Interviewer: The target is a bacterial putative transcriptional regulator with C-terminal CBS domains, possibly just one domain of it.

Target sequence: MSIAFEKLKARLLANPKVKAEYDALAPEFEIAAELLRARLRAGLSQAELAARMGTSQSTIARLENGQTLPSTKTLLRFAEATGSKMHVRLSAA

Starting minibinder: MSWEEVKELAKEIYEFLKKIDPEEAENLDEIFDKGPEGPDPEESKRRGIVYGLAYLGIVLEYKDPEVADLMFELLEKFAKDV

In silico complex, binder last:
């Protein structure tokens, strides 16, 4: 991530309404962000990943934008299809 | 930065990304248009823009840093004035 992008992001988050919306989405982003990173690391399009998983591109899109919370089975299939390894931890707050 | 300015920035980001990764640009455009449902259409649009920016940040982690720098130079001019 370049320095210029971080400056742009910080400027956008200086708007209280934008920051509030960003913060409200943060927990959902953790799973979605990891899924997106796995696909991009594998060099796959959403359509290619969907084909590997036997599902639709729109299903992948919803998982990656946080609209659908994946089941553990879906996470395992996503990991296998992207050459990733799944580790799950629940940490004290 | 007003929400109208953020909408204009989103259009510029889409056009720029379209040149370097058309498939991810289409994914981003759908997020901007059909992002997470909010209590009304205007909030849904704002949520789409916020999530689209997060999506963009992650995609750019995997792009050529030189191309990313060109993109950020374009975006900086739109974010500069509030």
């Amino acid at each position: 991530m370049s320095i210029a992008f971080e400056k742009l992001k910080a400027r956008l988050l200086a708007n209280p309404k934008v920051k509030a919306e960003y913060d409200a989405l943060a927990p959902e982003f953790e799973i979605a962000a990891e899924l997106l990173r796995a696909r991009l690391r594998a060099g796959l399009s959403q359509a290619e990943l969907a084909a590997r998983m036997g599902t639709s591109q729109s299903t992948i899109a919803r998982l990656e934008n946080g609209q659908t919370l994946p089941s553990t089975k879906t996470l395992l299939r996503f990991a296998e299809a992207t050459g990733s390894k799944m580790h799950v931890r629940l940490s004290a707050a | 930065m007003s929400w109208e300015e953020v909408k204009e920035l989103a259009k510029e980001i889409y056009e720029f990304l379209k040149k370097i990764d058309p498939e991810e640009a289409e994914n981003l455009d759908e997020i901007f248009d059909k992002g997470p449902e909010g209590p009304d259409p205007e909030e849904s649009k704002r949520r789409g823009i916020v999530y689209g920016l997060a999506y963009l940040g992650i995609v750019l982690e995997y792009k050529d840093p030189e191309v990313a720098d060109l993109m950020f130079e374009l975006l900086e001019k739109f974010a500069k004035d509030v």

Designer: All structures and binding effects here are model predictions, not experimental findings.

Interviewer: Does the binder mutant Glu30→Arg/Phe72→Val outperform the starting design?

Designer: Yes, it is predicted to, and it becomes the parent sequence. Val72 keeps phenylalanine's contacts with the target's Ala4, Phe5 and Leu8, so a smaller hydrophobic group seems sufficient. Arg30 grazes target Gln46 and Gln57, where glutamate had no steady contact. Neither mutation can be credited alone.

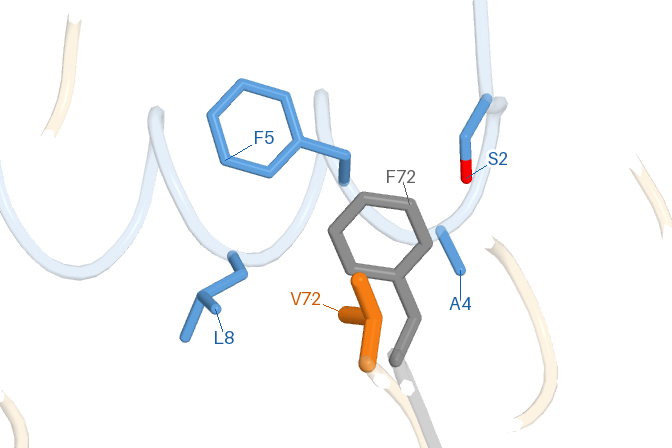
Phe72→Val near target Ala4, Phe5 and Leu8, with old side chains gray, new ones orange and target residues blue. Dashes in these pictures mark polar contacts in a single prediction; the discussion ignores those that don't recur across predictions.

Interviewer: How would binding shift with Asn27→Glu/Ala54→Tyr?

Designer: It would likely weaken sharply. Asn27 rested against target Gln46, and Ala54 just brushed target Tyr22. The mutant has no reliable modelled placement, so contacts cannot explain the loss.

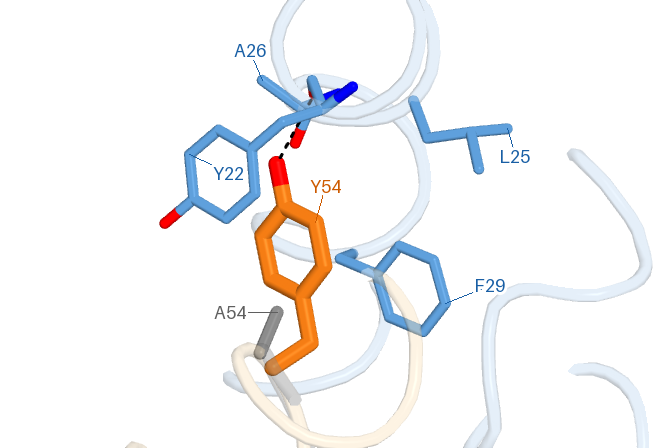
Ala54→Tyr near target Tyr22, Leu25, Ala26 and Phe29.

Interviewer: Would Trp3→Val/Ile31→Phe/Glu61→Met/Val82→Tyr tighten or loosen the grip?

Designer: Loosen it greatly, the prediction says, leaving the binding position uncertain. Trp3 lay against target Lys17 and Val18, and Ile31 against Asn65. Methionine cannot keep Glu61's salt bridge to target Arg37, one possible cause.

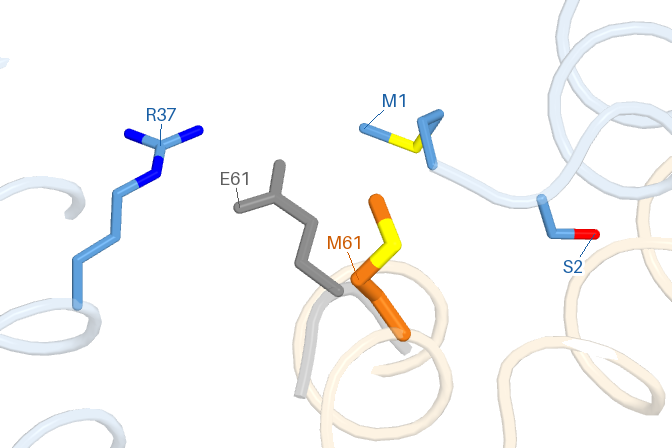
Glu61→Met, overlaid on the parent's pose, near target Met1, Ser2 and Arg37.

Interviewer: Is Asn27→Glu/Pro36→Phe/Ala54→Tyr/Gly57→Glu bad news for binding?

Designer: No, it is predicted to be very good news, and this becomes the parent sequence. Tyr54 meets target Tyr22, Ala26 and Phe29 and hydrogen-bonds to Tyr22's backbone. Glu57 reaches where glycine cannot, lying against target Phe5, pairing with Lys9 and hydrogen-bonding to Tyr22. Glu27 hydrogen-bonds to target Asn65, while Phe36 has no steady contact. The binder shifts, releasing contacts from its Met1 and Trp3. Since Glu27 and Tyr54 failed as a pair, Glu57, Phe36 or both apparently make the difference.

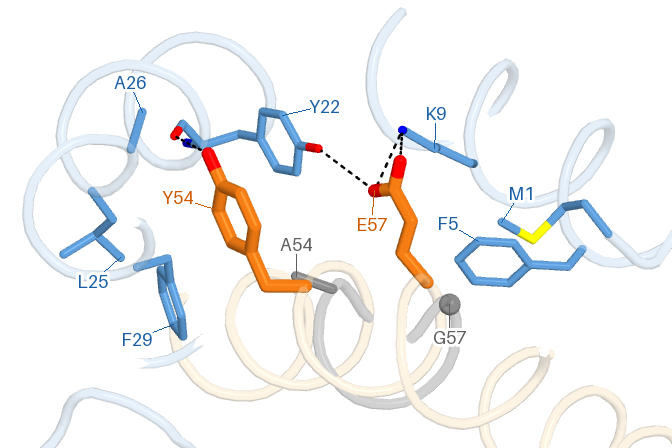
Ala54→Tyr/Gly57→Glu near target Phe5, Lys9, Tyr22 and Phe29.

Interviewer: Explain what Ile58→Ala/Val59→Leu/Lys80→Glu does to binding.

Designer: It impairs predicted binding. Ile58 covered target Ala33, Leu36 and Arg37, and alanine loses Ala33. Position 59 moves from target Leu36 to Leu40, while position 80 still only skims Arg11. Thinner hydrophobic packing is a plausible cause.

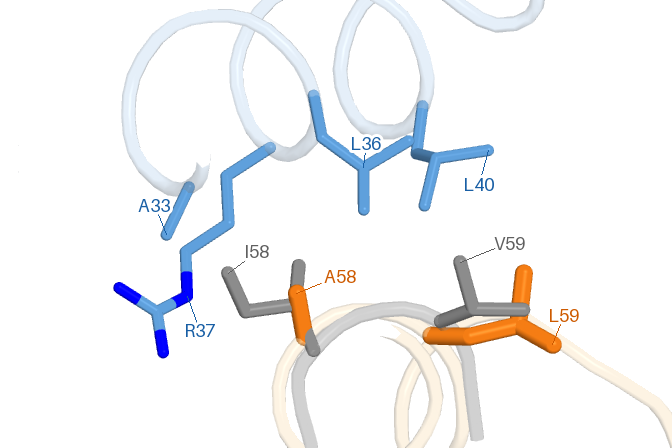
Ile58→Ala/Val59→Leu near target Ala33, Leu36, Arg37 and Leu40.

Interviewer: Does Ala10→Leu/Glu27→Asn/Tyr54→Leu outperform the parent sequence?

Designer: No, it is expected to fall far short. Leu54 still touches target Tyr22 and Phe29 but has no hydroxyl for the backbone hydrogen bond. Asn27 exchanges the bond to target Asn65 for contact with Gln46, and position 10 stays off the interface.

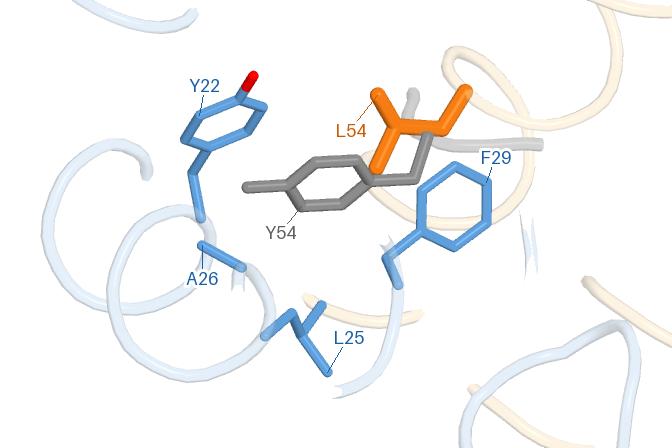
Tyr54→Leu near target Tyr22, Leu25, Ala26 and Phe29.

Interviewer: How would binding shift with Glu27→Leu/Tyr54→Leu?

Designer: It would probably weaken greatly. Leu54 nestles among target Tyr22, Leu25, Ala26 and Phe29, yet both positions lose their hydrogen bonds. Hydrophobic contact alone seems a poor substitute.

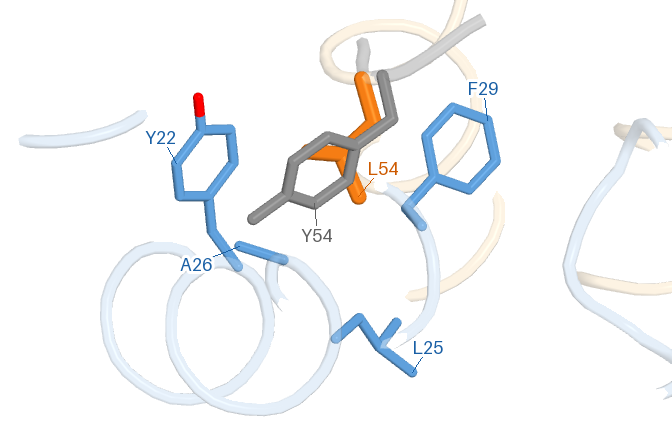
Tyr54→Leu beside target Tyr22, Leu25, Ala26 and Phe29.

Interviewer: Would Glu23→Gln/Val50→Ile/Ala79→Asp/Val82→Leu tighten or loosen the grip?

Designer: Loosen it severely in the model, which finds no dependable placement. Glu23 bonded to target Gln46's backbone, Val50 sat against Glu21, Tyr22 and Leu25, and Ala79 and Val82 touched Leu12. Aspartate beside that leucine could be costly, but the cause is unresolved.

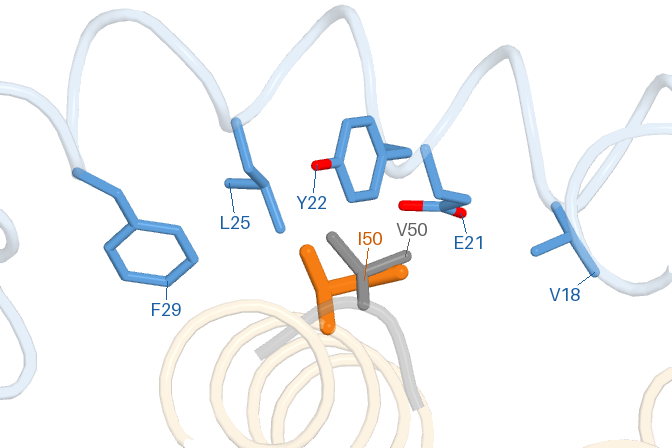
Val50→Ile near target Glu21, Tyr22, Leu25 and Phe29.

Interviewer: Is Glu26→Asp/Arg30→Lys/Leu75→Tyr/Lys80→Glu bad news?

Designer: Yes, predicted binding drops steeply. Lys30 loses arginine's contact with target Ala61, and positions 26 and 80 lose glancing contacts. Tyr75 meets target Lys7 instead of Leu8 as the binder shifts, so the larger ring may fit poorly.

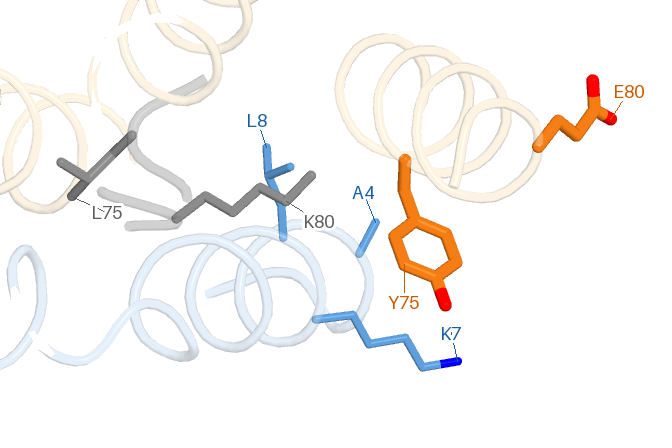
Leu75→Tyr/Lys80→Glu, with the parent overlaid on the mutant's pose, and target Ala4, Lys7 and Leu8.

Interviewer: Explain what Ala10→Asn/Tyr51→Ala/Tyr55→Arg does.

Designer: It enhances predicted binding and becomes the parent sequence. Ala51 keeps target Phe29 but gives up Leu25 and Gln67. Arg55 retains contact with target Leu36, despite nearing the like-charged Arg39, and Asn10 makes no steady contact. Removing two bulky rings may let the neighboring helix settle: binder Glu23 gains a salt bridge to target Arg39, Glu27 reaches Ala61, and Ile31 meets Asn65.

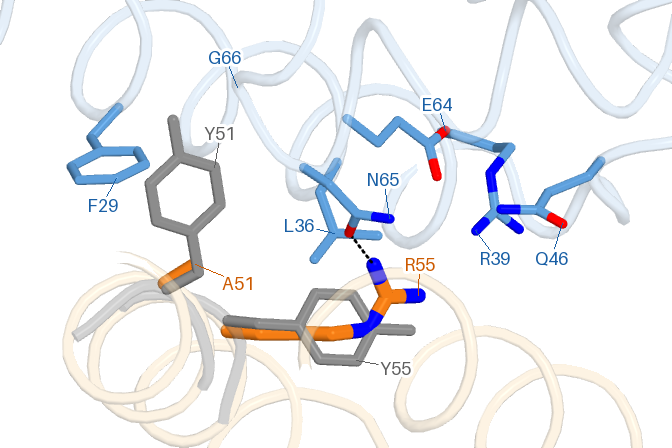
Tyr51→Ala/Tyr55→Arg near target Phe29, Leu36, Arg39 and Asn65.

Interviewer: Does Glu27→Arg/Phe36→Leu/Leu60→Val/Lys63→Glu outperform the parent sequence?

Designer: No, it is predicted to do much worse. Arg27 keeps the bond to target Asn65 but loses Gln46 and Ala61. Phe36 had come to rest on target Phe29, Gly66 and Gln67, contacts that leucine loses. Glu63 leaves target Leu40, while Val60 keeps Ser2 and Phe5. The losses may add up.

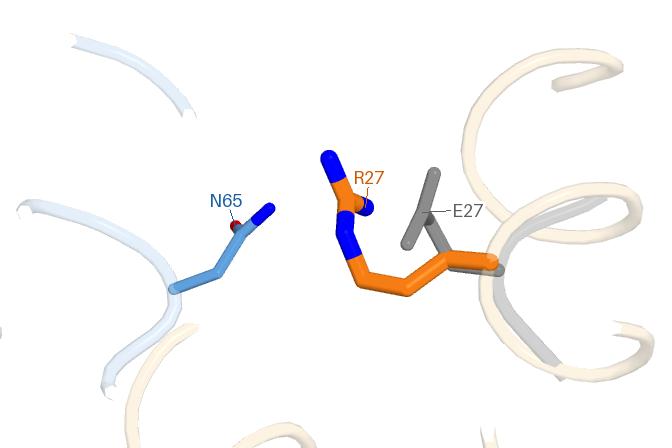
Glu27→Arg near target Asn65, with the parent overlaid on the mutant's pose.

Interviewer: How would binding shift with Glu27→Asn/Phe36→Pro/Tyr54→Leu/Ile58→Ala?

Designer: It would likely weaken a great deal. Asn27 loses both hydrogen bonds, and Pro36 has no steady contact. Leu54 keeps only target Phe29, and Ala58 only Leu36, which probably leaves the central helix poorly anchored.

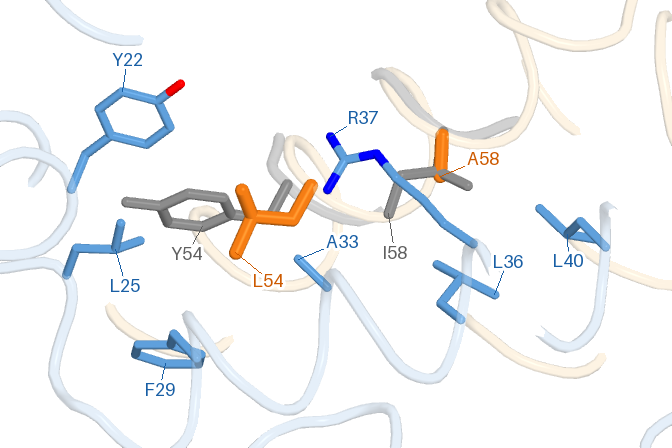
Tyr54→Leu/Ile58→Ala near target Tyr22, Phe29, Ala33 and Leu36.

Interviewer: Would Glu23→Tyr/Glu27→His/Leu75→Tyr/Glu76→Val tighten or loosen the grip?

Designer: Loosen it markedly, by prediction. Tyr23 forfeits the salt bridge to target Arg39 and the bond to Gln46's backbone. His27 holds only target Asn65, while positions 75 and 76 both stay on Leu8. The missing polar contacts are a likely contributor.

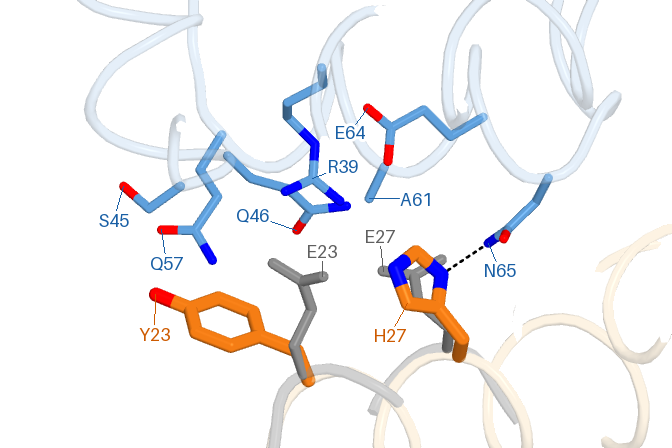
Glu23→Tyr/Glu27→His near target Arg39, Gln46 and Asn65.

Interviewer: Is Glu23→Met/Val50→Lys bad news?

Designer: Yes, the expected loss is large. Met23 touches target Ser45 and Gln46 but makes neither of glutamate's polar bonds. Lys50 keeps valine's neighbors and bonds to the backbone of target Glu21 and Ala24, yet binder Arg47 loses its salt bridge to Glu21. Placing a charge beside target Tyr22 and Phe29 may also cost.

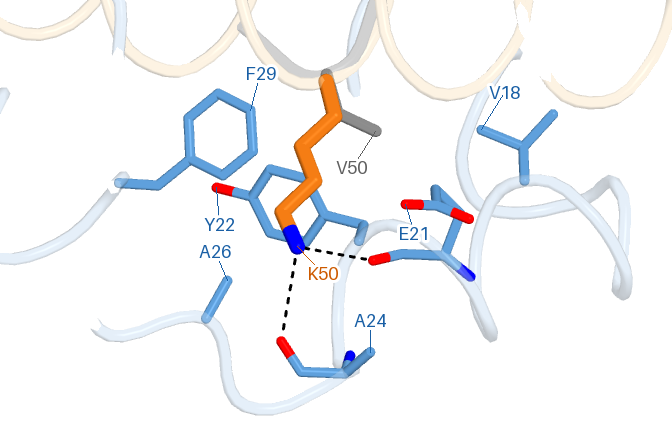
Val50→Lys near target Glu21, Tyr22, Ala24 and Phe29.

Interviewer: Explain what Glu27→Ser/Phe36→Leu does.

Designer: It leaves predicted binding about unchanged, so the parent sequence stays. Both positions lose their steady contacts, including target Gln46, Asn65 and Phe29. The contacts do not explain this tolerance, but it suggests that the earlier losses owed more to the accompanying mutations, or to the particular replacement at 27.

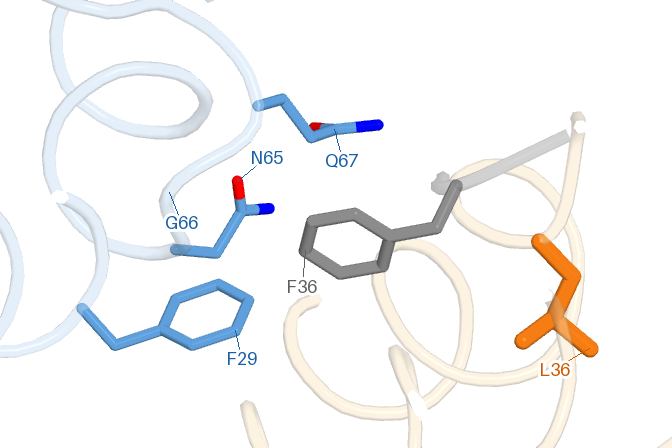
Phe36→Leu near target Phe29, Asn65, Gly66 and Gln67.

Interviewer: Does Tyr54→Lys/Arg55→Tyr outperform the parent sequence?

Designer: No, it underperforms in the prediction. Lys54 preserves the bond to target Tyr22's backbone but loses Phe29. Tyr55 still touches target Leu36, while binder Glu27 and Ile31 lose Asn65. Losing the ring at 54, restoring it at 55, or both could be responsible.

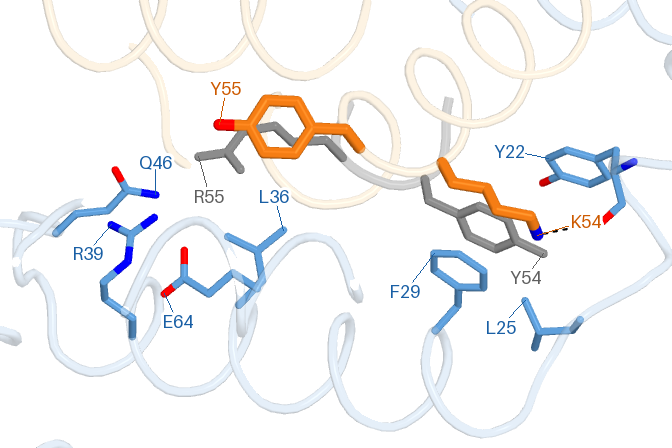
Tyr54→Lys/Arg55→Tyr near target Tyr22, Phe29, Leu36 and Arg39.

Interviewer: Which design comes out best?

Designer: The one carrying Ala10→Asn/Asn27→Glu/Glu30→Arg/Pro36→Phe/Tyr51→Ala/Ala54→Tyr/Tyr55→Arg/Gly57→Glu/Phe72→Val. It is predicted to bind far better than the start, with a confidently modelled interface.

Final sequence: MSWEEVKELNKEIYEFLKKIDPEEAEELDRIFDKGFEGPDPEESKRRGIVAGLYRLEIVLEYKDPEVADLMVELLEKFAKDV

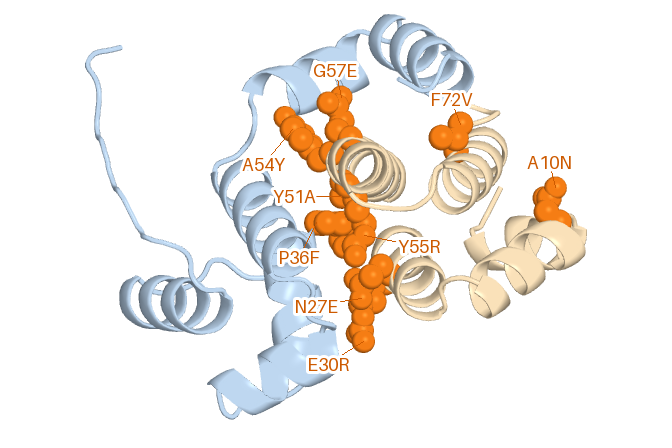
The final complex, with the target pale blue, the binder pale orange and side chains that differ from the start as orange spheres.

Interviewer: What does this target want from a binder?

Designer: The predictions favor a central helix combining hydrophobic packing with well-placed polar groups. Binder Tyr54 offers a ring to target Phe29 and a hydroxyl to Tyr22's backbone. Val50 sits against the same aromatic patch, Leu53 against target Phe5 and Leu12, Ile58 against Ala33 and Leu36, and Tyr62 against Leu40. On the next helix, modest hydrophobic residues at 72 and 75 cover target Ala4, Phe5 and Leu8.

Around these, the favored charges pair binder Glu57 with target Lys9, Glu61 with Arg37, Glu23 with Arg39, and Arg47 with Glu21 and Glu28. Alanine at 51 with arginine at 55 fares better than two tyrosines, while 27 and 36 tolerate some substitution.

The predictions argue against replacing Tyr54, shrinking Ile58, removing the charge at 23 or putting tyrosine at 75, though each of these appears only alongside other mutations.